# A nanobody against a RelE/ParE family toxin

How does a binder grip a surface where greasy side chains sit right beside acids? Covering the former frees water, while covering the latter strips away water they need. That is the problem posed by this largely helical site on a type II toxin-antitoxin system RelE/ParE family toxin from the Terrabacteria group.

The target: MERYRVELLPAAYLDLDEIFDYIMAENPHAANEILESIMQSLERLENYPHSGAPLLDRSLKKFSFRMVIIDPYIAFYRFIGNQVIVYRILHGARNYSRLLKDMIE

The starting nanobody: QWQLVESGGGLVQAGGSLRLSCTASGFTVSAFIMGWYRQTAGNEREWVAFILLSGSIHYADSVKGRFTISRDNAKNTVYLQMNSLKPEDTAVYYCATVGHDPETGPVPRFYWGQGTPVTVSS

A model of the two together, with the target as the first chain:
Amino acid sequence: MERYRVELLPAAYLDLDEIFDYIMAENPHAANEILESIMQSLERLENYPHSGAPLLDRSLKKFSFRMVIIDPYIAFYRFIGNQVIVYRILHGARNYSRLLKDMIE
Amino acid sequence: QWQLVESGGGLVQAGGSLRLSCTASGFTVSAFIMGWYRQTAGNEREWVAFILLSGSIHYADSVKGRFTISRDNAKNTVYLQMNSLKPEDTAVYYCATVGHDPETGPVPRFYWGQGTPVTVSS
């Protein structure tokens, strides 16, 4: 079975920083668990790069974004150039369509 | 390849101080979450302090006011200044980060140093 590289863009690492900072201020005992859960969910994309749900937002549909849900967060990625590129990791209540358009434009 | 190397541990009397260093290679310490953990025999590693990309800092309640984490980007090093040490601070101290070194595998993961032992005698 082919194994694909999973890369996080700098913006996705900044998103992890923001998430960790928020959780540490609210519930420090959960912070490491949430970070581990996000990393484990992204690790599955190594073998199953198409397993994320397609993003069907009309303005972004042509860019083939996919989503991995790590409740309450969503990791947004594309499978391009034979690798998984994670663009953002955002809370599901955010206006992620605008944020993703700003990166792709 | 990504490496984290801790140093500065040793034996110290209660009330004393130690400064731990964690020097990184293969990546820039200001680009990732950097943390200190500690582990006593038979127990899980417990977090001690974190310094974030933003510069935000967090401490475990048990060390707050006594320990200070800092980052020297020029030396690519994170420090843990430990003051007013107590016997219950005795542990192996580990530096850690999360990121992706393509040479260690295709996915992001946690990276740990080898640990530096600290013994605080009463």

All structures and binding changes here are computed predictions, not observations. Numbering runs sequentially along each chain, without an antibody scheme. Edited residues always belong to the nanobody, and each variant is built from and compared with the best design so far.

## The loops facing the helices

What happens with p.Phe32Asn/p.Ile33Val/p.Gly99Glu? In CDR1, Phe32 rests on target Tyr13 and Ile33 on target Asp17 and Phe20, while Gly99 in CDR3 grazes Tyr13. The combination is predicted to be severely damaging. No reliable pose emerges, so lost nonpolar contact is only a possible cause.

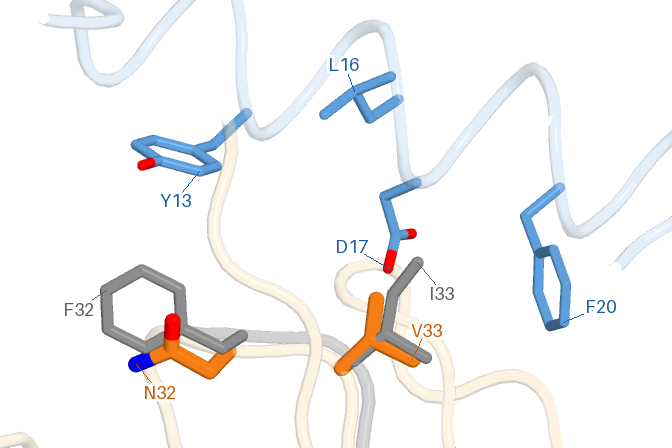
The p.Ile33Val/p.Phe32Asn edits are laid onto the earlier pose, with old side chains gray, new ones orange, and target Tyr13, Leu16, Asp17 and Phe20 blue. Throughout, dashed lines are the polar contacts of just the one model drawn; the discussion ignores those that don't recur across predictions.

How about p.Phe50Leu/p.Leu52Asn/p.Phe110Val? In CDR2, Phe50 covers target Phe20 and Met24, and Leu52 lies against target Asp17, Phe20 and Asp21. Phe110 in CDR3 meets target Leu35 and Glu36. This variant is computed to be highly unfavorable and cannot be placed with confidence. Each edit removes hydrophobic surface, but their effects cannot be separated here.

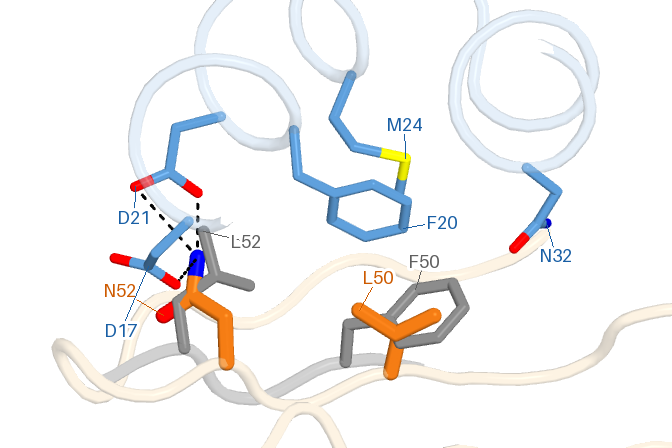
The p.Leu52Asn/p.Phe50Leu edits appear with target Asp17, Phe20, Asp21 and Met24.

What would you expect from p.Leu52His/p.Leu53Arg/p.Val98Ile? Leu52 spans Phe20 and the two target acids, Leu53 touches target Leu14 and Asp17 and bonds to the latter through its backbone, and Val98 in CDR3 contacts target Leu35 and Met39. The set is expected to reduce affinity sharply. Despite adding positive charge near acids, it yields no trustworthy complex to interpret.

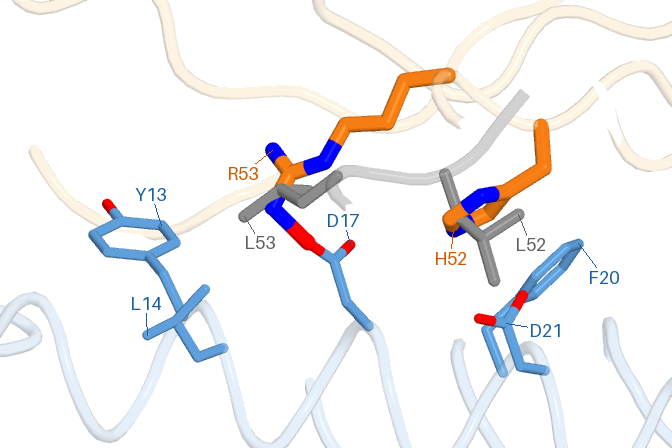
Target Tyr13, Leu14, Asp17, Phe20 and Asp21 accompany p.Leu52His/p.Leu53Arg.

## CDR3 near the target's strand

What does p.Pro106Gly do to the still unchanged starting design? The proline leans on target Arg5 and Glu46 and shares a backbone hydrogen bond with target Val6. The edit is predicted to be strongly advantageous and is carried forward. Glycine keeps the Val6 bond and adds a backbone bond to target Tyr13. Nearby, binder Val107 reaches target Leu42 and binder Pro108 reaches Tyr13, though some contacts elsewhere lapse. Proline's ring restricts the backbone, so removing it probably lets the loop settle better.

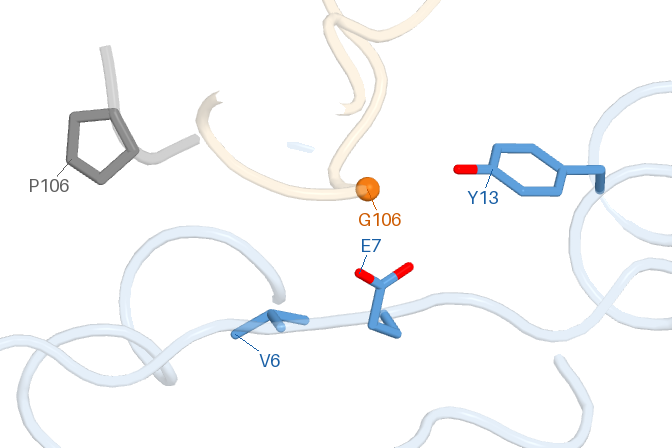
For p.Pro106Gly, the old binder is laid onto the new pose beside target Val6, Glu7 and Tyr13.

And p.Arg109Tyr, where the arginine only brushes target Met39? It is computed to be unfavorable and is dropped. Tyrosine is just as peripheral, and binder Val98 regains Met39, so the contacts do not explain the result.

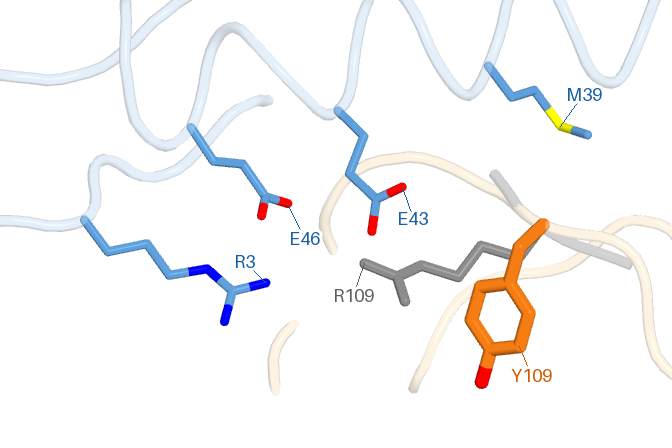
The p.Arg109Tyr edit is shown with target Arg3, Met39, Glu43 and Glu46.

## CDR2 and the aspartate pair

How does p.Leu52Ser fare, putting a hydroxyl where leucine meets target Asp17, Phe20 and Asp21? It is expected to reduce affinity, so leucine stays. Serine hydrogen-bonds to Asp21 but gives up leucine's packing, which is apparently worth more.

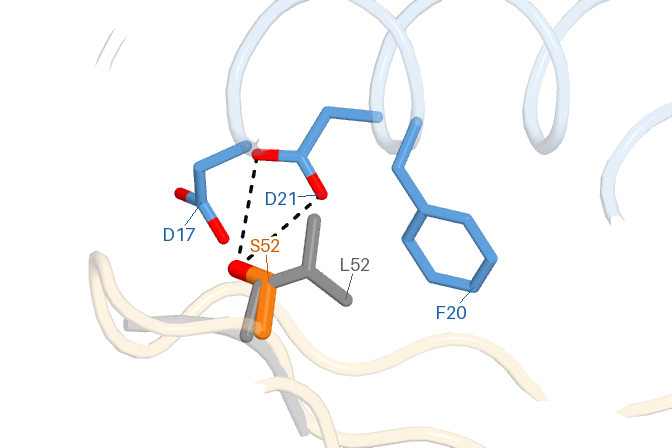
Target Asp17, Phe20 and Asp21 are drawn around p.Leu52Ser.

What follows from p.Leu53Ile/p.Val98Phe/p.Thr104Arg? At this stage Leu53 offers just its backbone bond to target Asp17, Val98 touches target Leu35, and Thr104 in CDR3 skims target Arg5. The trio is computed to be favorable and becomes part of the best design so far. Ile53 keeps the bond while nestling against target Tyr13, Leu14 and Asp17, Phe98 spans target Leu35 and Met39, and the Arg104 backbone bonds to Arg5. Fuller packing may be the reason, although no single edit can take the credit.

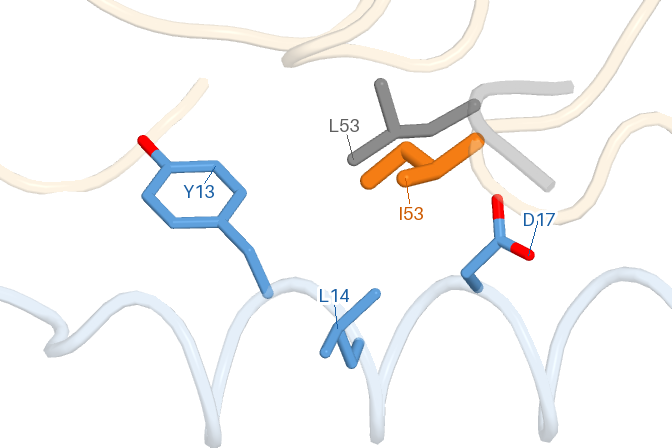
The p.Leu53Ile edit sits beside target Tyr13, Leu14 and Asp17.

What about p.Leu52His alone, with a ring replacing the leucine on target Asp17, Phe20 and Asp21? It is predicted to be very damaging, and no dependable pose remains. A rigid, polar ring may fit this spot poorly.

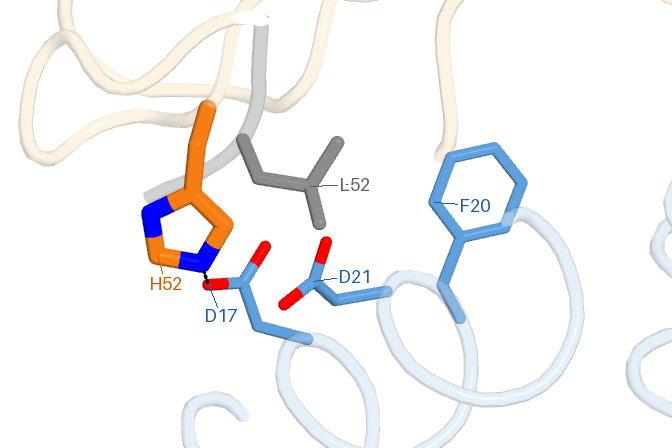
The p.Leu52His edit is pictured with target Asp17, Phe20 and Asp21.

## CDR3 between strand and helix

Where does p.Val107Leu lead? The valine sits against target Val6, Met39, Leu42 and Glu43. This edit is expected to enhance affinity, and it is kept. Leucine holds the same partners and adds a backbone hydrogen bond with Val6. Its longer side chain plausibly fills the space while letting the main chain align with the strand.

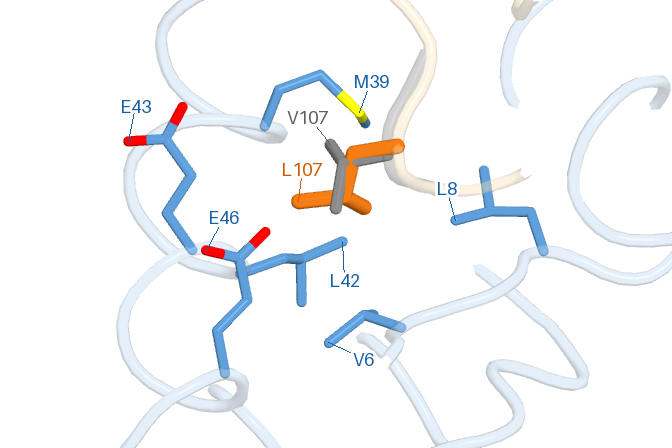
Target Val6, Leu8, Met39, Leu42 and Glu43 surround p.Val107Leu.

What of p.Phe110His, where the phenyl ring now lies on target Asn32, Leu35 and Glu36? The swap is computed to be unfavorable. Histidine hydrogen-bonds to Asn32 and Glu36 but leaves Leu35, suggesting that polar bonds do not repay the lost hydrophobic contact.

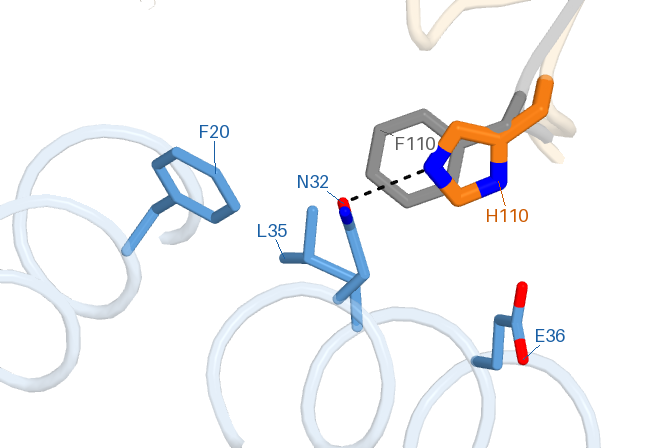
The p.Phe110His edit appears among target Phe20, Asn32, Leu35 and Glu36.

How would you judge p.Phe32Met/p.Gly105Asp/p.Gly106Ala? Binder Phe32 contacts target Tyr13. Both glycines now lightly touch target Arg5 and Glu7, and Gly106 also grazes Val6. The variant is predicted to be damaging. Met32 retains Tyr13 and Asp105 finds no steady partner. Ala106 meets target Glu46 and takes over the Val6 backbone bond from binder Leu107, which also loses target Leu42. A shifted loop could be responsible, but the edits are not tested separately.

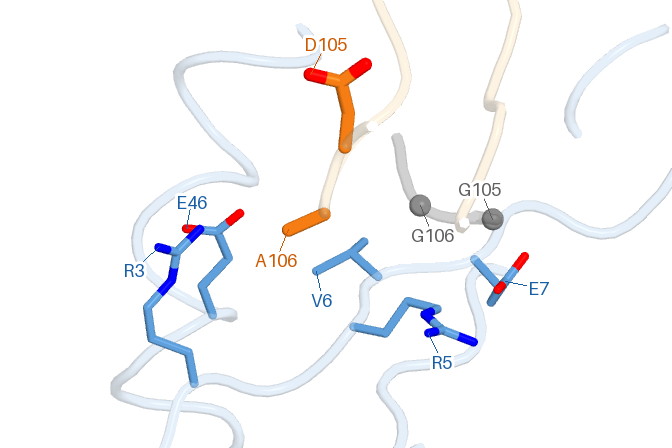
The p.Gly106Ala/p.Gly105Asp edits are shown near target Arg5, Val6, Glu7 and Glu46.

## The rings of CDR2 and CDR3

What comes of p.His58Tyr/p.His100Phe/p.Phe110Tyr? His58 in CDR2 bonds to target Asp21 and touches Met24, His100 in CDR3 both bonds to and rests on target Tyr13, and Phe110 covers target Asn32, Leu35 and Glu36. Together the edits are expected to reduce affinity greatly. Tyr58 bonds to Asp21 and packs more broadly, but Phe100 cannot hydrogen-bond through its ring, Tyr110 has only a bond to Asn32, and binder Ser54 loses a bond to target Asp17. These losses presumably outweigh the gain.

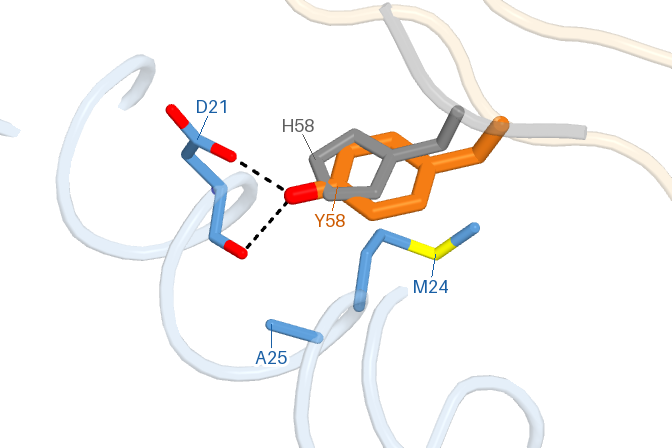
Target Asp21, Met24 and Ala25 are drawn with p.His58Tyr.

How does the site respond to p.Phe50Trp, which enlarges the ring on target Phe20 and Met24? The edit is predicted to be tolerated, with no clear change, and phenylalanine stays. Tryptophan touches the same residues, so its extra area seems to go unused.

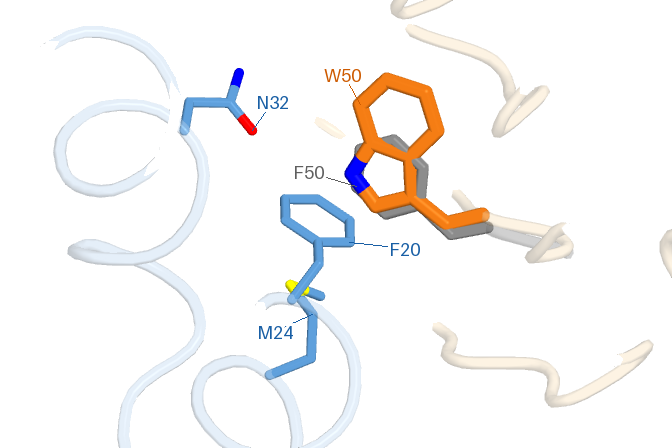
The p.Phe50Trp edit faces target Phe20, Met24 and Asn32.

And p.His58Met/p.Arg104Tyr/p.Phe110Ile? His58 engages target Asp21 and Met24, Arg104 now scarcely reaches target Arg5, and Phe110 lies across target Asn32, Leu35 and Glu36. This set is computed to be strongly unfavorable. Without a credible pose, blaming the missing histidine bond or phenyl ring is conjecture.

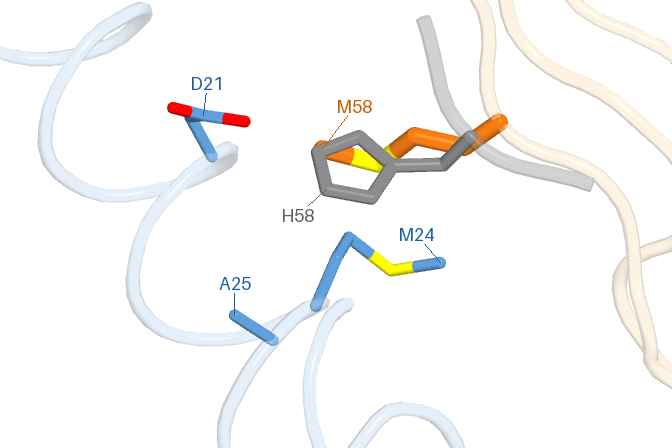
The p.His58Met edit is seen with target Asp21, Met24 and Ala25.

What does p.Phe110Tyr do by itself, adding only a hydroxyl to the ring on target Asn32, Leu35 and Glu36? It is predicted to be damaging. Like histidine, tyrosine bonds to Asn32 and loses Leu35, which strengthens the inference that the nonpolar contact matters.

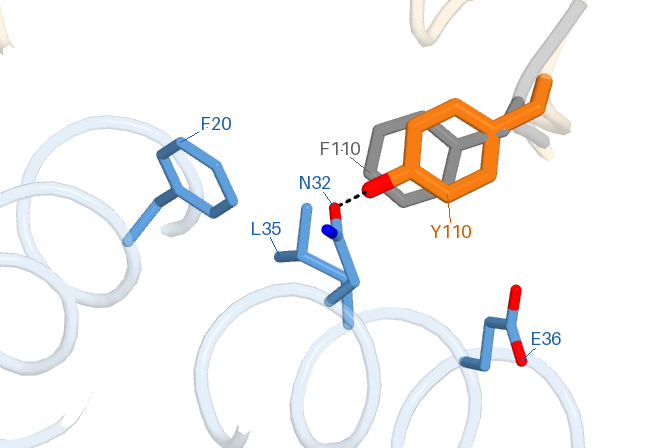
Target Phe20, Asn32, Leu35 and Glu36 frame p.Phe110Tyr.

## Around target Tyr13 and the aspartates

What is your guess for p.His100Tyr, given histidine's packing and hydrogen bond with target Tyr13? Affinity is expected to stay about level, and the edit is not adopted. Tyrosine keeps the packing without the bond. Binder Leu107 loses its backbone bond to target Val6, while binder Arg109 gains a salt bridge to target Glu43, perhaps in compensation.

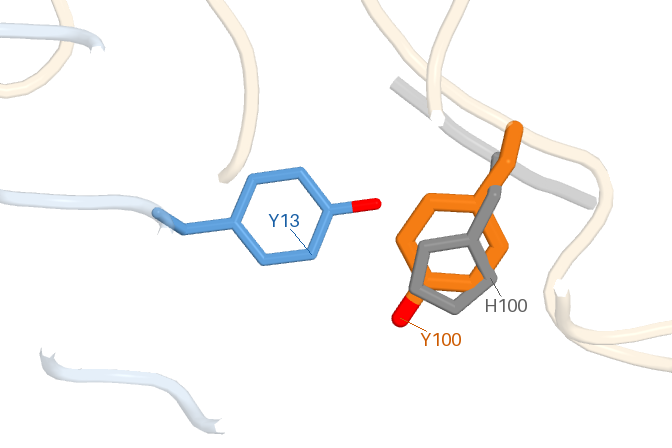
The p.His100Tyr edit is drawn beside target Tyr13.

What if p.Gly99Arg puts a long, charged side chain where glycine hardly meets target Tyr13? It is computed to be roughly neutral, and glycine remains. Arginine also makes only glancing contact, which probably explains the indifference.

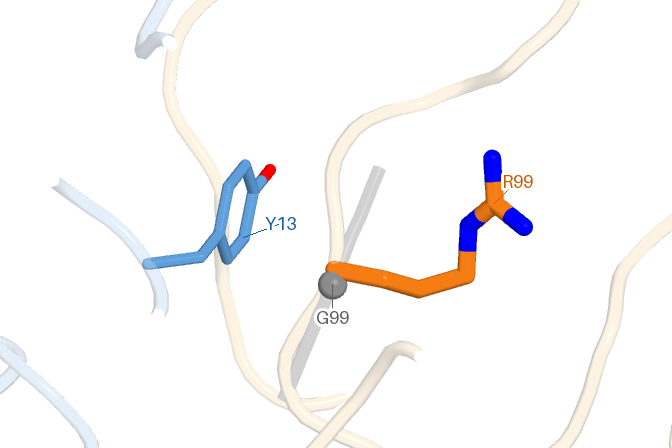
Target Tyr13 is shown with p.Gly99Arg.

How does p.Leu52Asn behave alone, replacing the leucine on target Asp17, Phe20 and Asp21 with an amide of similar size? It is computed to be unfavorable. Asparagine bonds to both acids yet, like serine, loses Phe20. Those bonds may do little more than replace ones that water already supplies.

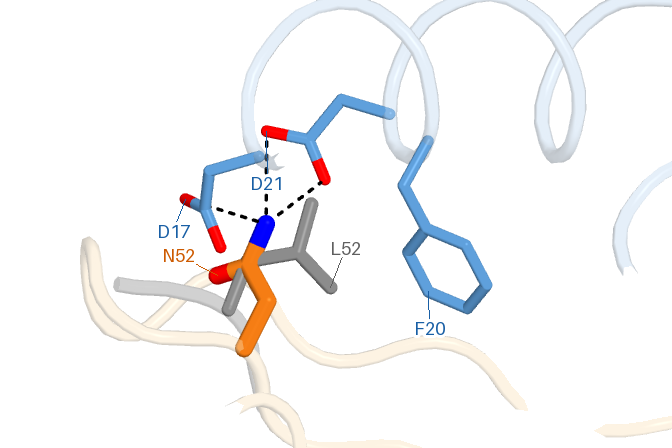
The p.Leu52Asn edit lies near target Asp17, Phe20 and Asp21.

And p.Leu52Lys, which brings a positive charge to leucine's place among target Asp17, Phe20 and Asp21? It is expected to reduce affinity drastically, and no convincing complex is found. Taken with the other substitutions here, this suggests that a compact nonpolar fit matters more than matching charge.

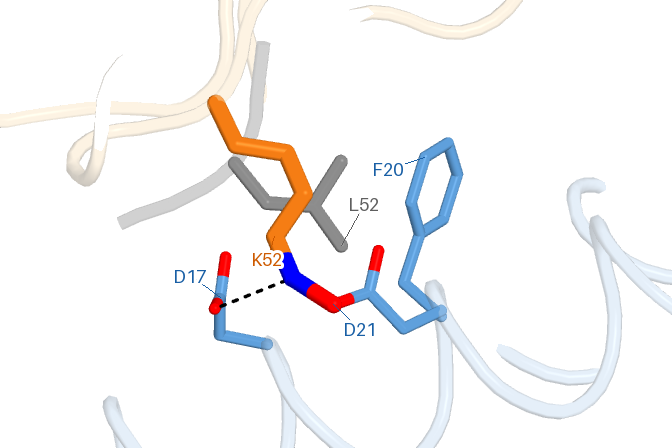
Target Asp17, Phe20 and Asp21 appear with p.Leu52Lys.

## The whole interface

The best design overall carries p.Leu53Ile/p.Val98Phe/p.Thr104Arg/p.Pro106Gly/p.Val107Leu. Its interface is modelled with confidence, and the edits together are expected to enhance affinity greatly over the start.

Its sequence: QWQLVESGGGLVQAGGSLRLSCTASGFTVSAFIMGWYRQTAGNEREWVAFILISGSIHYADSVKGRFTISRDNAKNTVYLQMNSLKPEDTAVYYCATFGHDPERGGLPRFYWGQGTPVTVSS

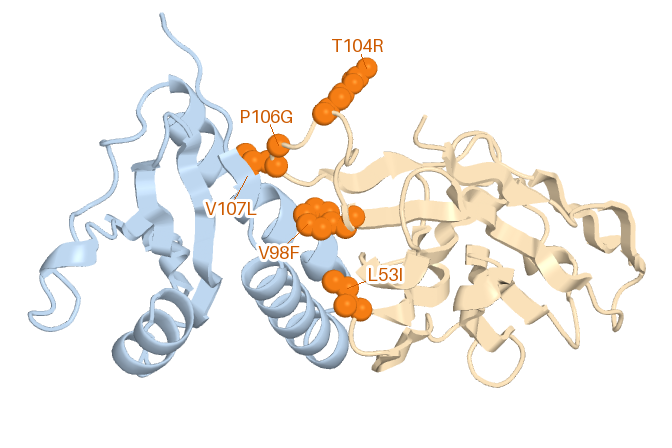
The final complex shows the target in pale blue and the binder in pale orange, with side chains that differ from the start as orange spheres.

So what does this target want? The predictions favor nonpolar cover for target Phe20 and Met24, supplied by binder Ile33, Trp47, Leu52 and phenylalanine or tryptophan at 50. Target Asp17 and Asp21 take their hydrogen bonds from binder Ser54, Ser56, His58 and the backbone at 53, while target Tyr13 meets rings at binder positions 32 and 100.

In CDR3, the predictions favor a flexible glycine at 106, leucine at 107 beside Pro108, and phenylalanine at 110 against target Leu35. Binder Ile53 and Phe98 add hydrophobic packing, though they are supported only as a group with Arg104. The changes to avoid are polar or charged side chains at 52, polar rings at 110, proline at 106 and tyrosine at 109. At 52 and 110 especially, the predictions favor keeping hydrophobic contact over trading it for a new hydrogen bond.